Mutating a nanobody against bacterial PurS

The target was PurS, a subunit of bacterial phosphoribosylformylglycinamidine synthase: MQKKYQAQIYVTLRPSVLDPAGVAVQSGLKNLGYDNVEQVRIGKYIEMKLTAASEEEARQQLERACDQLLANPVIENYRFDLKEMTTASKADV

The starting binder was a 123-residue nanobody: EVQLVESGGGLVQPGGSLTLSCAASGFSLSYYSAAWYRQAPGKKRELVAGIRSSGRKVYMDSVKGRFTISRDNAKNSVYLQMNSLRAEDTAVYYCATSRQGVRVDDEEDVDLWGQGTLVTVSS

In silico complex, binder last:
Amino acid sequence: MQKKYQAQIYVTLRPSVLDPAGVAVQSGLKNLGYDNVEQVRIGKYIEMKLTAASEEEARQQLERACDQLLANPVIENYRFDLKEMTTASKADV
Amino acid sequence: EVQLVESGGGLVQPGGSLTLSCAASGFSLSYYSAAWYRQAPGKKRELVAGIRSSGRKVYMDSVKGRFTISRDNAKNSVYLQMNSLRAEDTAVYYCATSRQGVRVDDEEDVDLWGQGTLVTVSS
């Protein structure tokens, strides 16, 4: 039986990888008076829906998709949250 | 009160076996990757084995065929079965995970460490 899942995927640079966009944002914040900001790191947020027989199967599919396309395995890491979607039917009274 | 607690270390003769356990508390380990690292005196901490939430496993070359990593999500735990132990396996063994990313096969990607359990292989 197939179930529907909502995925929230977070793709970030690995800690050792330079983030020029993050550095630029930190500089901009410093110019606005936020001198207490030490590090800014910028990533990608991806939402998607998928079907699978179980949460374990959905997790395996998402891991493959991230490894193959959504994240660059050399410079990025990723995490995701899964939630089974429940479709409720409402009948008129 | 998020933590990892290792157990199962001890003194064993060469050729012997030990099972290391790592219990997580304060969070569910089933959603994250886990790994075992070790550090021998005077050496860098090194990856021994890793297991992703998907079940994908990796091992360092020197332990392949001798060590097996596994997880038991019902017990919120990760294990390292160590067989055919050698003197070179003597080290403090650390359980590791990341709740920020799937990769834990590089120390920089780890965000939570256990306290370590000593394994001594000596005749």

The site on PurS comprised strand residues Y10, T12 and E76 through F80, loop residues R14, P15 and S16, and helix residues E55, R59, E63 and D67. All structures and binding outcomes here were computed, not measured. Numbering ran sequentially along each chain, with no antibody scheme. Each round mutated the parent, the best binder so far. At first this was the starting design, which could not be placed reliably on the target.

Round 1 changed Q to W at position 100 and G to Q at position 101, both in CDR3. The bottom line was that predicted binding was about unchanged. Neither version had a dependable pose, and the parent stayed.

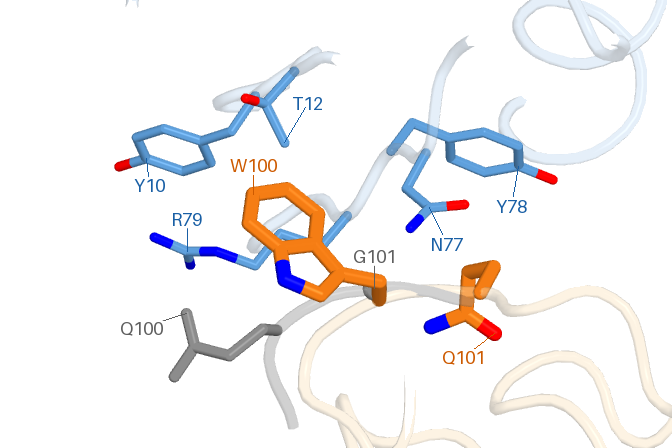
Q to W at 100 and G to Q at 101, with old side chains gray, new ones orange and target residues, including N77, Y78 and R79, blue. In every panel, a dashed line is a polar contact in that particular model; a bond that most other predictions lack is treated as absent in the text.

Round 2 changed V to T at position 58 (CDR2) and R to G at position 103 (CDR3). In predicted binding, the pair was inferior to the parent. No trustworthy contacts were available to explain why.

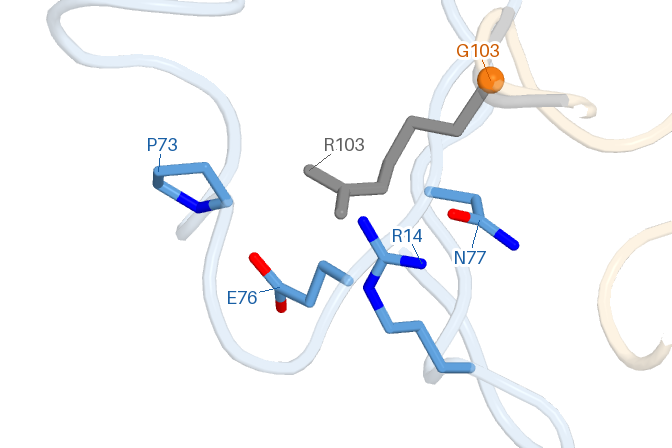
R to G at 103, with target R14, P73, E76 and N77.

Round 3 changed S to W at position 53 (CDR2) and E to T at position 108 (CDR3). Modelled with the target, the variant seemed a weaker binder. Adding bulk and removing a charge left its placement unresolved.

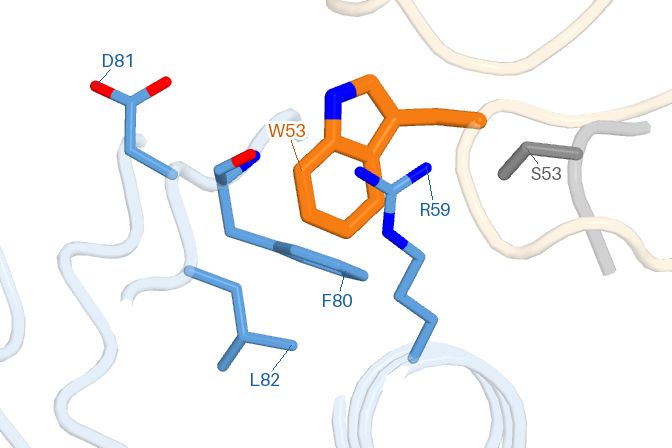
S to W at 53, with target R59, F80, D81 and L82.

In round 4, S to A at position 53 and R to A at position 103 were expected to weaken binding. Trimming both side chains to methyl groups produced no credible pose.

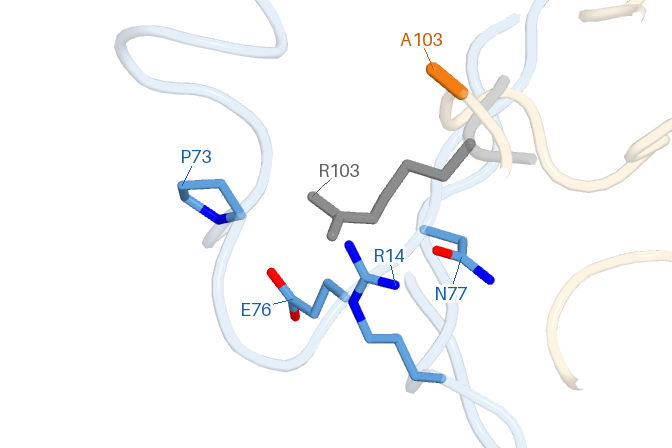
R to A at 103, with target R14, E76 and N77.

Round 5 changed S to T at position 54 (CDR2), along with R to L at position 99 and D to N at position 109 (CDR3). Affinity was predicted to fall, and the complex remained too uncertain to interpret.

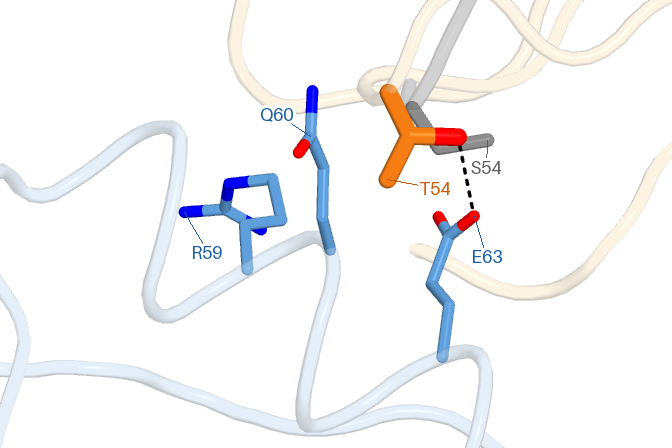
S to T at 54, with target R59, Q60 and E63.

Round 6 changed Y to D at position 31 (CDR1), R to D at position 52 (CDR2) and G to N at position 101. The computed effect on binding was negative. This more acidic binder also lacked a settled position.

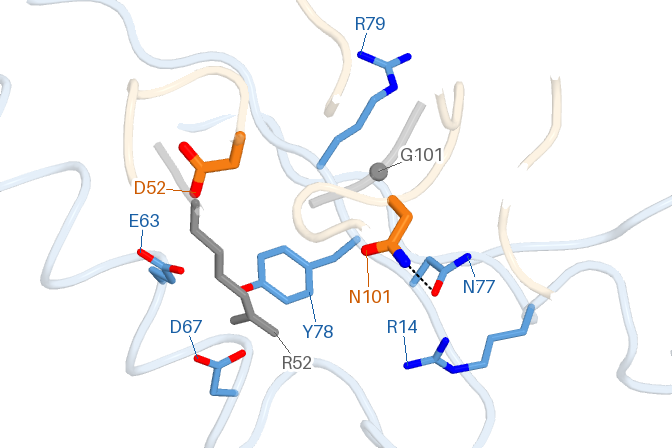
R to D at 52 and G to N at 101, with target E63, D67 and Y78.

Round 7 changed Y to P at position 31, R to A at position 52 and R to K at position 103. The upshot was poorer predicted binding, again without an interpretable interface.

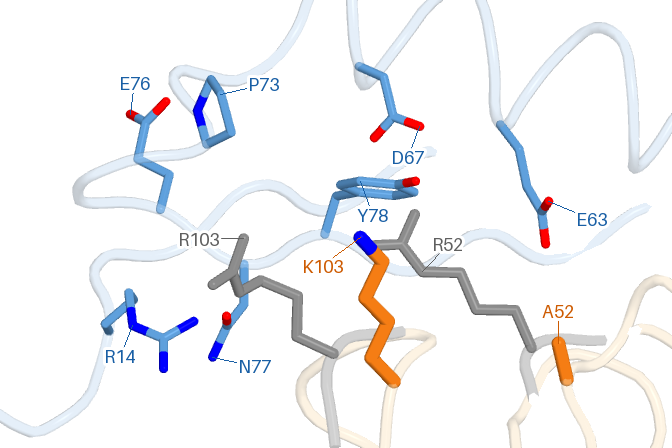
R to K at 103 and R to A at 52, with target R14, E63 and D67.

Round 8 changed Q to W at position 100, V to N at position 102 and D to E at position 106, all in CDR3. In predicted binding, it was on par with the parent. Its placement stayed uncertain, and it was not kept.

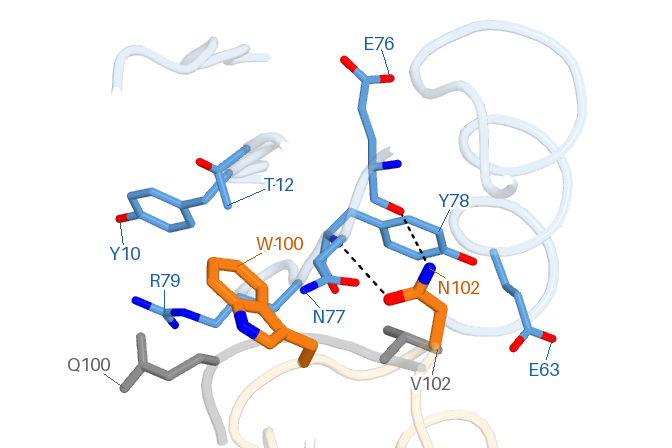
V to N at 102 and Q to W at 100, with target E76, N77 and Y78.

Round 9 changed Q to W at position 100, G to Q at position 101 and R to G at position 103. The modelled variant seemed no different as a binder. No clear pose emerged, and the starting design remained the parent.

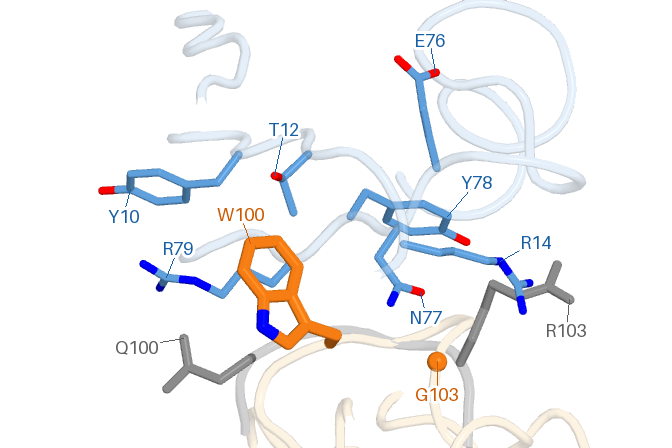
Q to W at 100 and R to G at 103, with target T12, R14 and N77.

In round 10, Q to W at position 100, V to N at position 102 and D to E at position 109 were expected to improve binding. The variant became the parent and had a well-defined pose. The broad ring of W100 lay against target strand residues T12, N77, Y78 and R79. N102 rested on target Y78 and hydrogen-bonded to the backbone of E76 and Y78, which a valine side chain cannot do. E109 formed a salt bridge with target R14 and a hydrogen bond with N77.

Round 8 had also carried W100 and N102, so that pair did not guarantee a gain. The longer reach of glutamate at 109 may have completed the set, although the two variants also differed at 106.

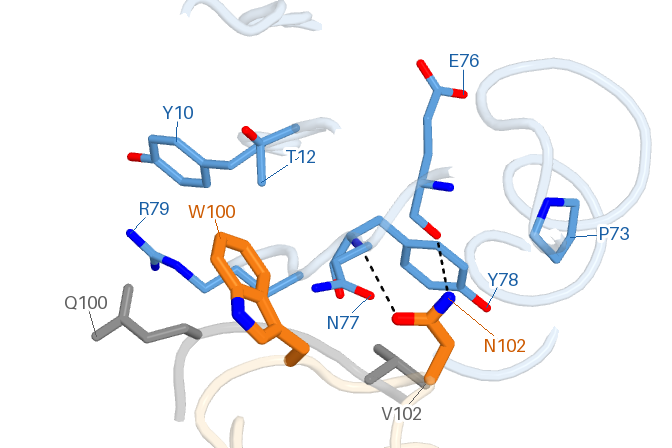
V to N at 102 and Q to W at 100, with target T12, E76, Y78 and R79.

Round 11 changed R to K at position 103 and D to T at position 106, which was expected to lower affinity. In the parent, R103 hydrogen-bonded to target N77 and the backbone of P73 and E76, while lying against the like-charged target R14. Binder D106 formed a salt bridge with that same arginine. The variant lost its reliable pose and was dropped. Removing an acid beside target R14 was a plausible cause, but was not tested alone.

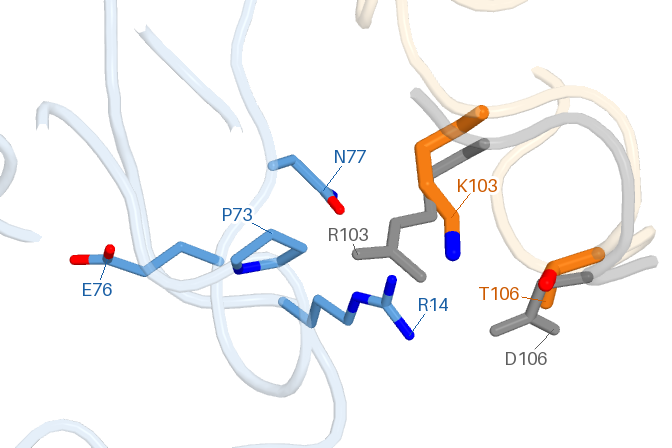
R to K at 103 and D to T at 106, with target R14, P73 and N77.

Round 12 changed S to T at position 53 and G to Q at position 101. The predicted effect on binding was positive, and both were carried forward. T53, like the serine, only grazed target R59. Q101 kept the glycine's backbone-to-backbone hydrogen bond with target Y78, and added packing along Y78, R79 and F80 and a hydrogen bond to the F80 backbone. Binder S54 and R99 gained contact with target Q60 and R79 respectively, while binder Y31 left target D81. The contacts suggested glutamine as the likelier contributor. It had brought no gain in rounds 1 and 9, perhaps because it needed an already anchored loop.

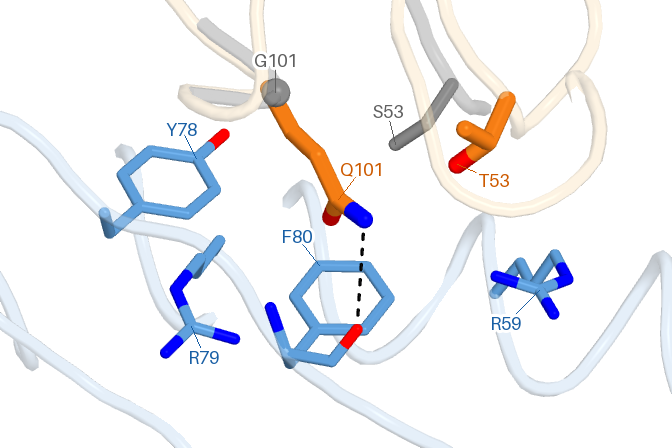
G to Q at 101 and S to T at 53, with target R59, Y78, R79 and F80.

Round 13 changed Y to R at position 32 (CDR1) and R to K at position 56 (CDR2). The result was improved predicted binding and a new parent. The contacts did not explain it. Position 32 had no lasting target contact before or after. R56 had formed salt bridges with target E63 and D67, whereas K56 merely brushed E63, and binder Q101 also lost its packing against target R79.

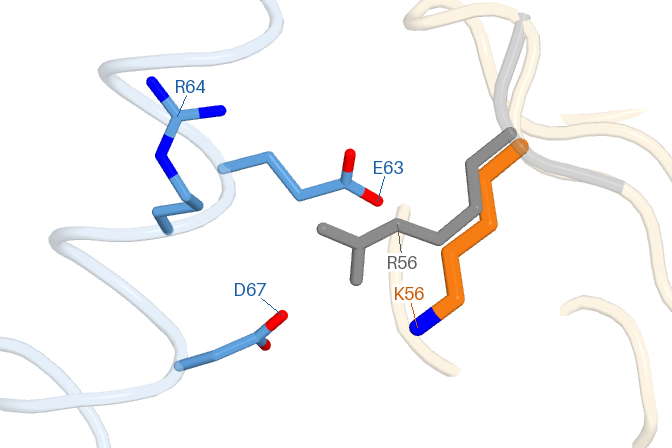
R to K at 56, with target E63, R64 and D67.

Round 14 changed T back to S at position 53 and D to E at position 106. In predicted binding, the variant was superior to the parent and replaced it. The pose shifted, and the small, polar S53 hydrogen-bonded to target E63. E106 kept the salt bridge with target R14, packed against it and reached S16 with a hydrogen bond, consistent with a longer acid suiting this loop. Binder Y31 met target R59, and Q101 renewed its contacts with target R79 and the F80 backbone. Binder R52 lost its salt bridges to target E63 and D67. Neither mutation could be credited alone.

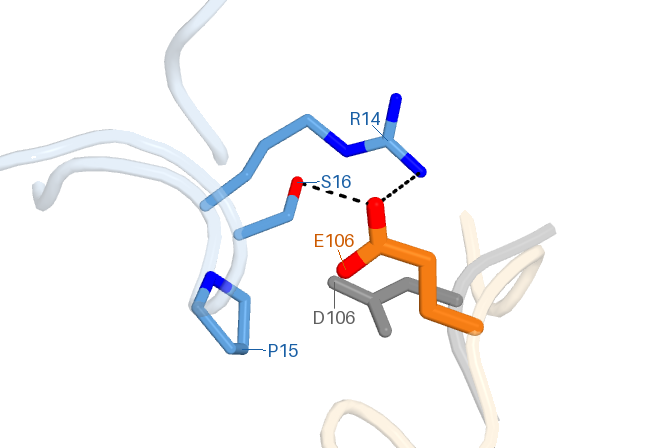
D to E at 106, with the old binder laid onto the new pose beside target R14, P15 and S16.

Round 15 changed R to Y at position 103 and E to W at position 109. Modelled in the complex, the variant seemed a far weaker binder and was discarded. The pose moved, and Y103 made no consistent contact. W109 lay against target T12, R14, P15 and N77, but gave up the glutamate's salt bridge and hydrogen bond. Binder Q101 lost its hold on target R79 and F80. Gains elsewhere, including a salt bridge from binder R52 to target D67, did not compensate. Bulk at 109 was probably a poor substitute for charge.

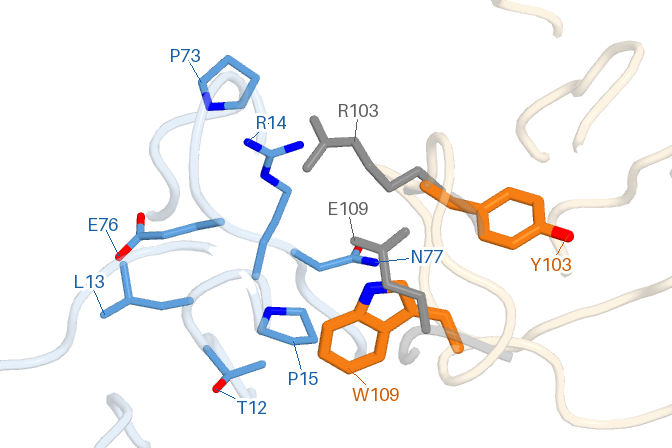
E to W at 109 and R to Y at 103, with target R14, P15 and N77.

In round 16, S to T at position 28 (CDR1), R to T at position 52 and R to A at position 103 were expected to improve binding. All three entered the parent. Positions 28 and 52 had no persistent target contact on either side of the change. A103 gave up the arginine's hydrogen bonds and only skimmed target N77, but no longer placed a positive charge beside target R14. Relief of that repulsion may have outweighed the lost bonds in this pose, although the same mutation had not rescued the unanchored binder in round 4. Elsewhere, binder S54 met target E63, K56 formed a salt bridge with target D67, and W100 extended to target Y10.

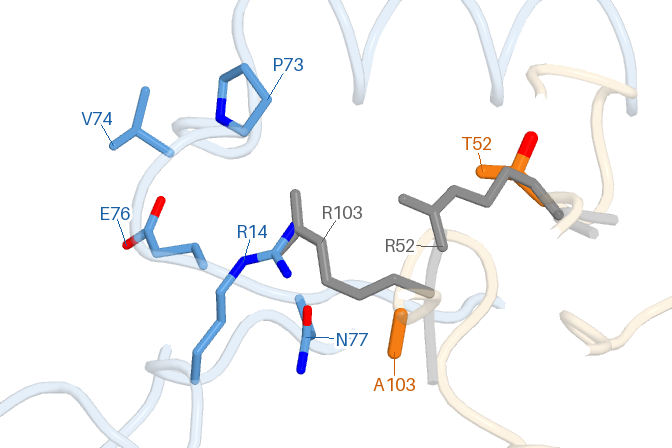
R to A at 103 and R to T at 52, with target R14, P73 and N77.

Round 17 changed Q to A at position 101 and E to D at position 109. Affinity was expected to drop sharply, so the parent stood. A101 retained the backbone bond and packing with target Y78 but lost R79 and F80. D109 still contacted target P15 and N77 but no longer bridged to R14. Binder E106 lost its bond to the target S16 backbone, while Y31 gained one to target E55. Both shortened side chains apparently lacked reach, and their shares of the loss could not be separated.

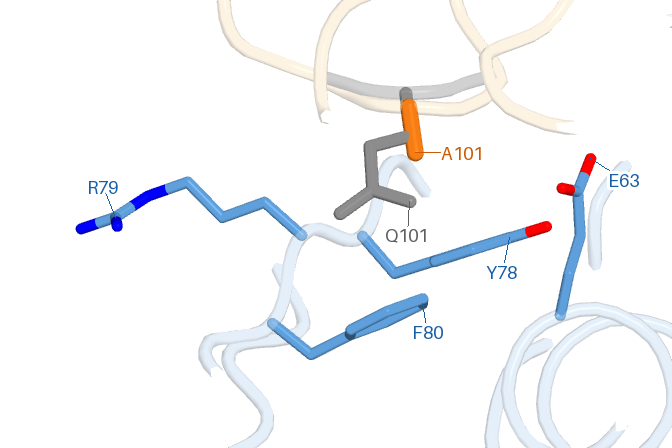
Q to A at 101, with target Y78, R79 and F80.

Round 18 changed K to R at position 56, Q to P at position 101 and E to D at position 106. The computed effect on binding was strongly negative, and none was kept. Proline has no backbone NH, which probably explained why P101 lost the hydrogen bond to target Y78 despite still lying against it. Contact with target F80 also vanished, and R56 lost the lysine's salt bridge to target D67. D106 bonded to target R14 and N77 and left S16, while binder E109 lost its bonds to those first two residues, as though one acid had displaced the other.

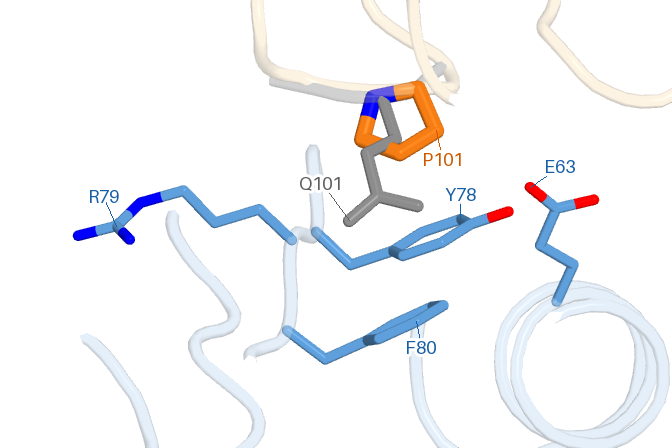
Q to P at 101, with target Y78, R79 and F80.

Round 19 changed W to D at position 100 and A to Y at position 103. The bottom line was much poorer predicted binding, and the parent was retained. W100 had spanned target Y10, T12 and N77 through R79, whereas the small, charged D100 engaged only N77. Y103 packed against target R14, P73 and N77 and bonded to the P73 backbone, while binder S54 left target E63. Losing the tryptophan's coverage was the likelier cause, though tyrosine at 103 had also featured in the large drop of round 15.

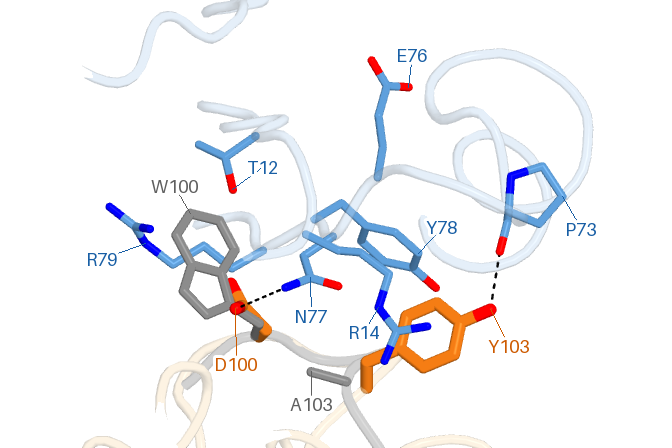
W to D at 100 and A to Y at 103, with target T12, R14, P73 and N77.

The best design came from round 16, with a confidently modelled interface and far better predicted binding than the start: EVQLVESGGGLVQPGGSLTLSCAASGFTLSYRSAAWYRQAPGKKRELVAGITSSGKKVYMDSVKGRFTISRDNAKNSVYLQMNSLRAEDTAVYYCATSRWQNAVDEEEEVDLWGQGTLVTVSS

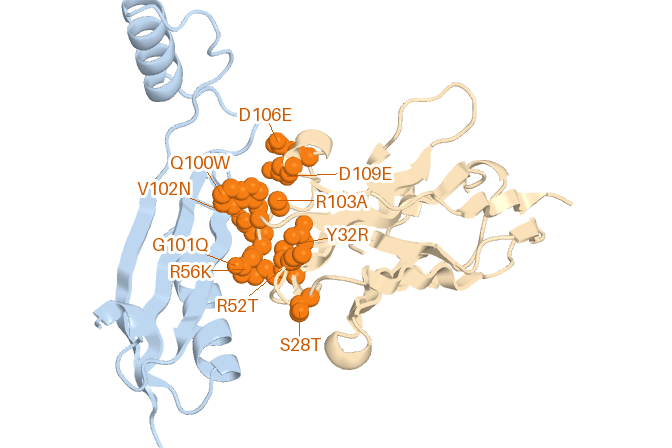
The whole final complex, with the target pale blue, the binder pale orange and side chains differing from the start as orange spheres.

Overall, the predictions favored a CDR3 that engaged both the PurS strands and the neighboring loop. Against the strands, this meant a large aromatic at binder position 100, a glutamine at 101 that paired with the target Y78 backbone and reached F80, and an asparagine at 102 for the backbone of target E76 and Y78. Around target R14, P15 and S16, they favored the binder acids D105, E106, E108 and E109, with the longer glutamate at 106 and 109 and a small neutral residue at 103. CDR2 added small polar residues at 53 and 54 against target E63 and a lysine at 56 for target D67, while binder Y31 rested on target R59. Salt bridges to the helix seemed more expendable than the CDR3 contacts.

The predictions disfavored variants that shrank binder W100, put alanine or proline at 101, placed tyrosine at 103, removed the acid at 106, or shortened or neutralized the one at 109. Every round combined mutations, so each of these preferences remained an inference.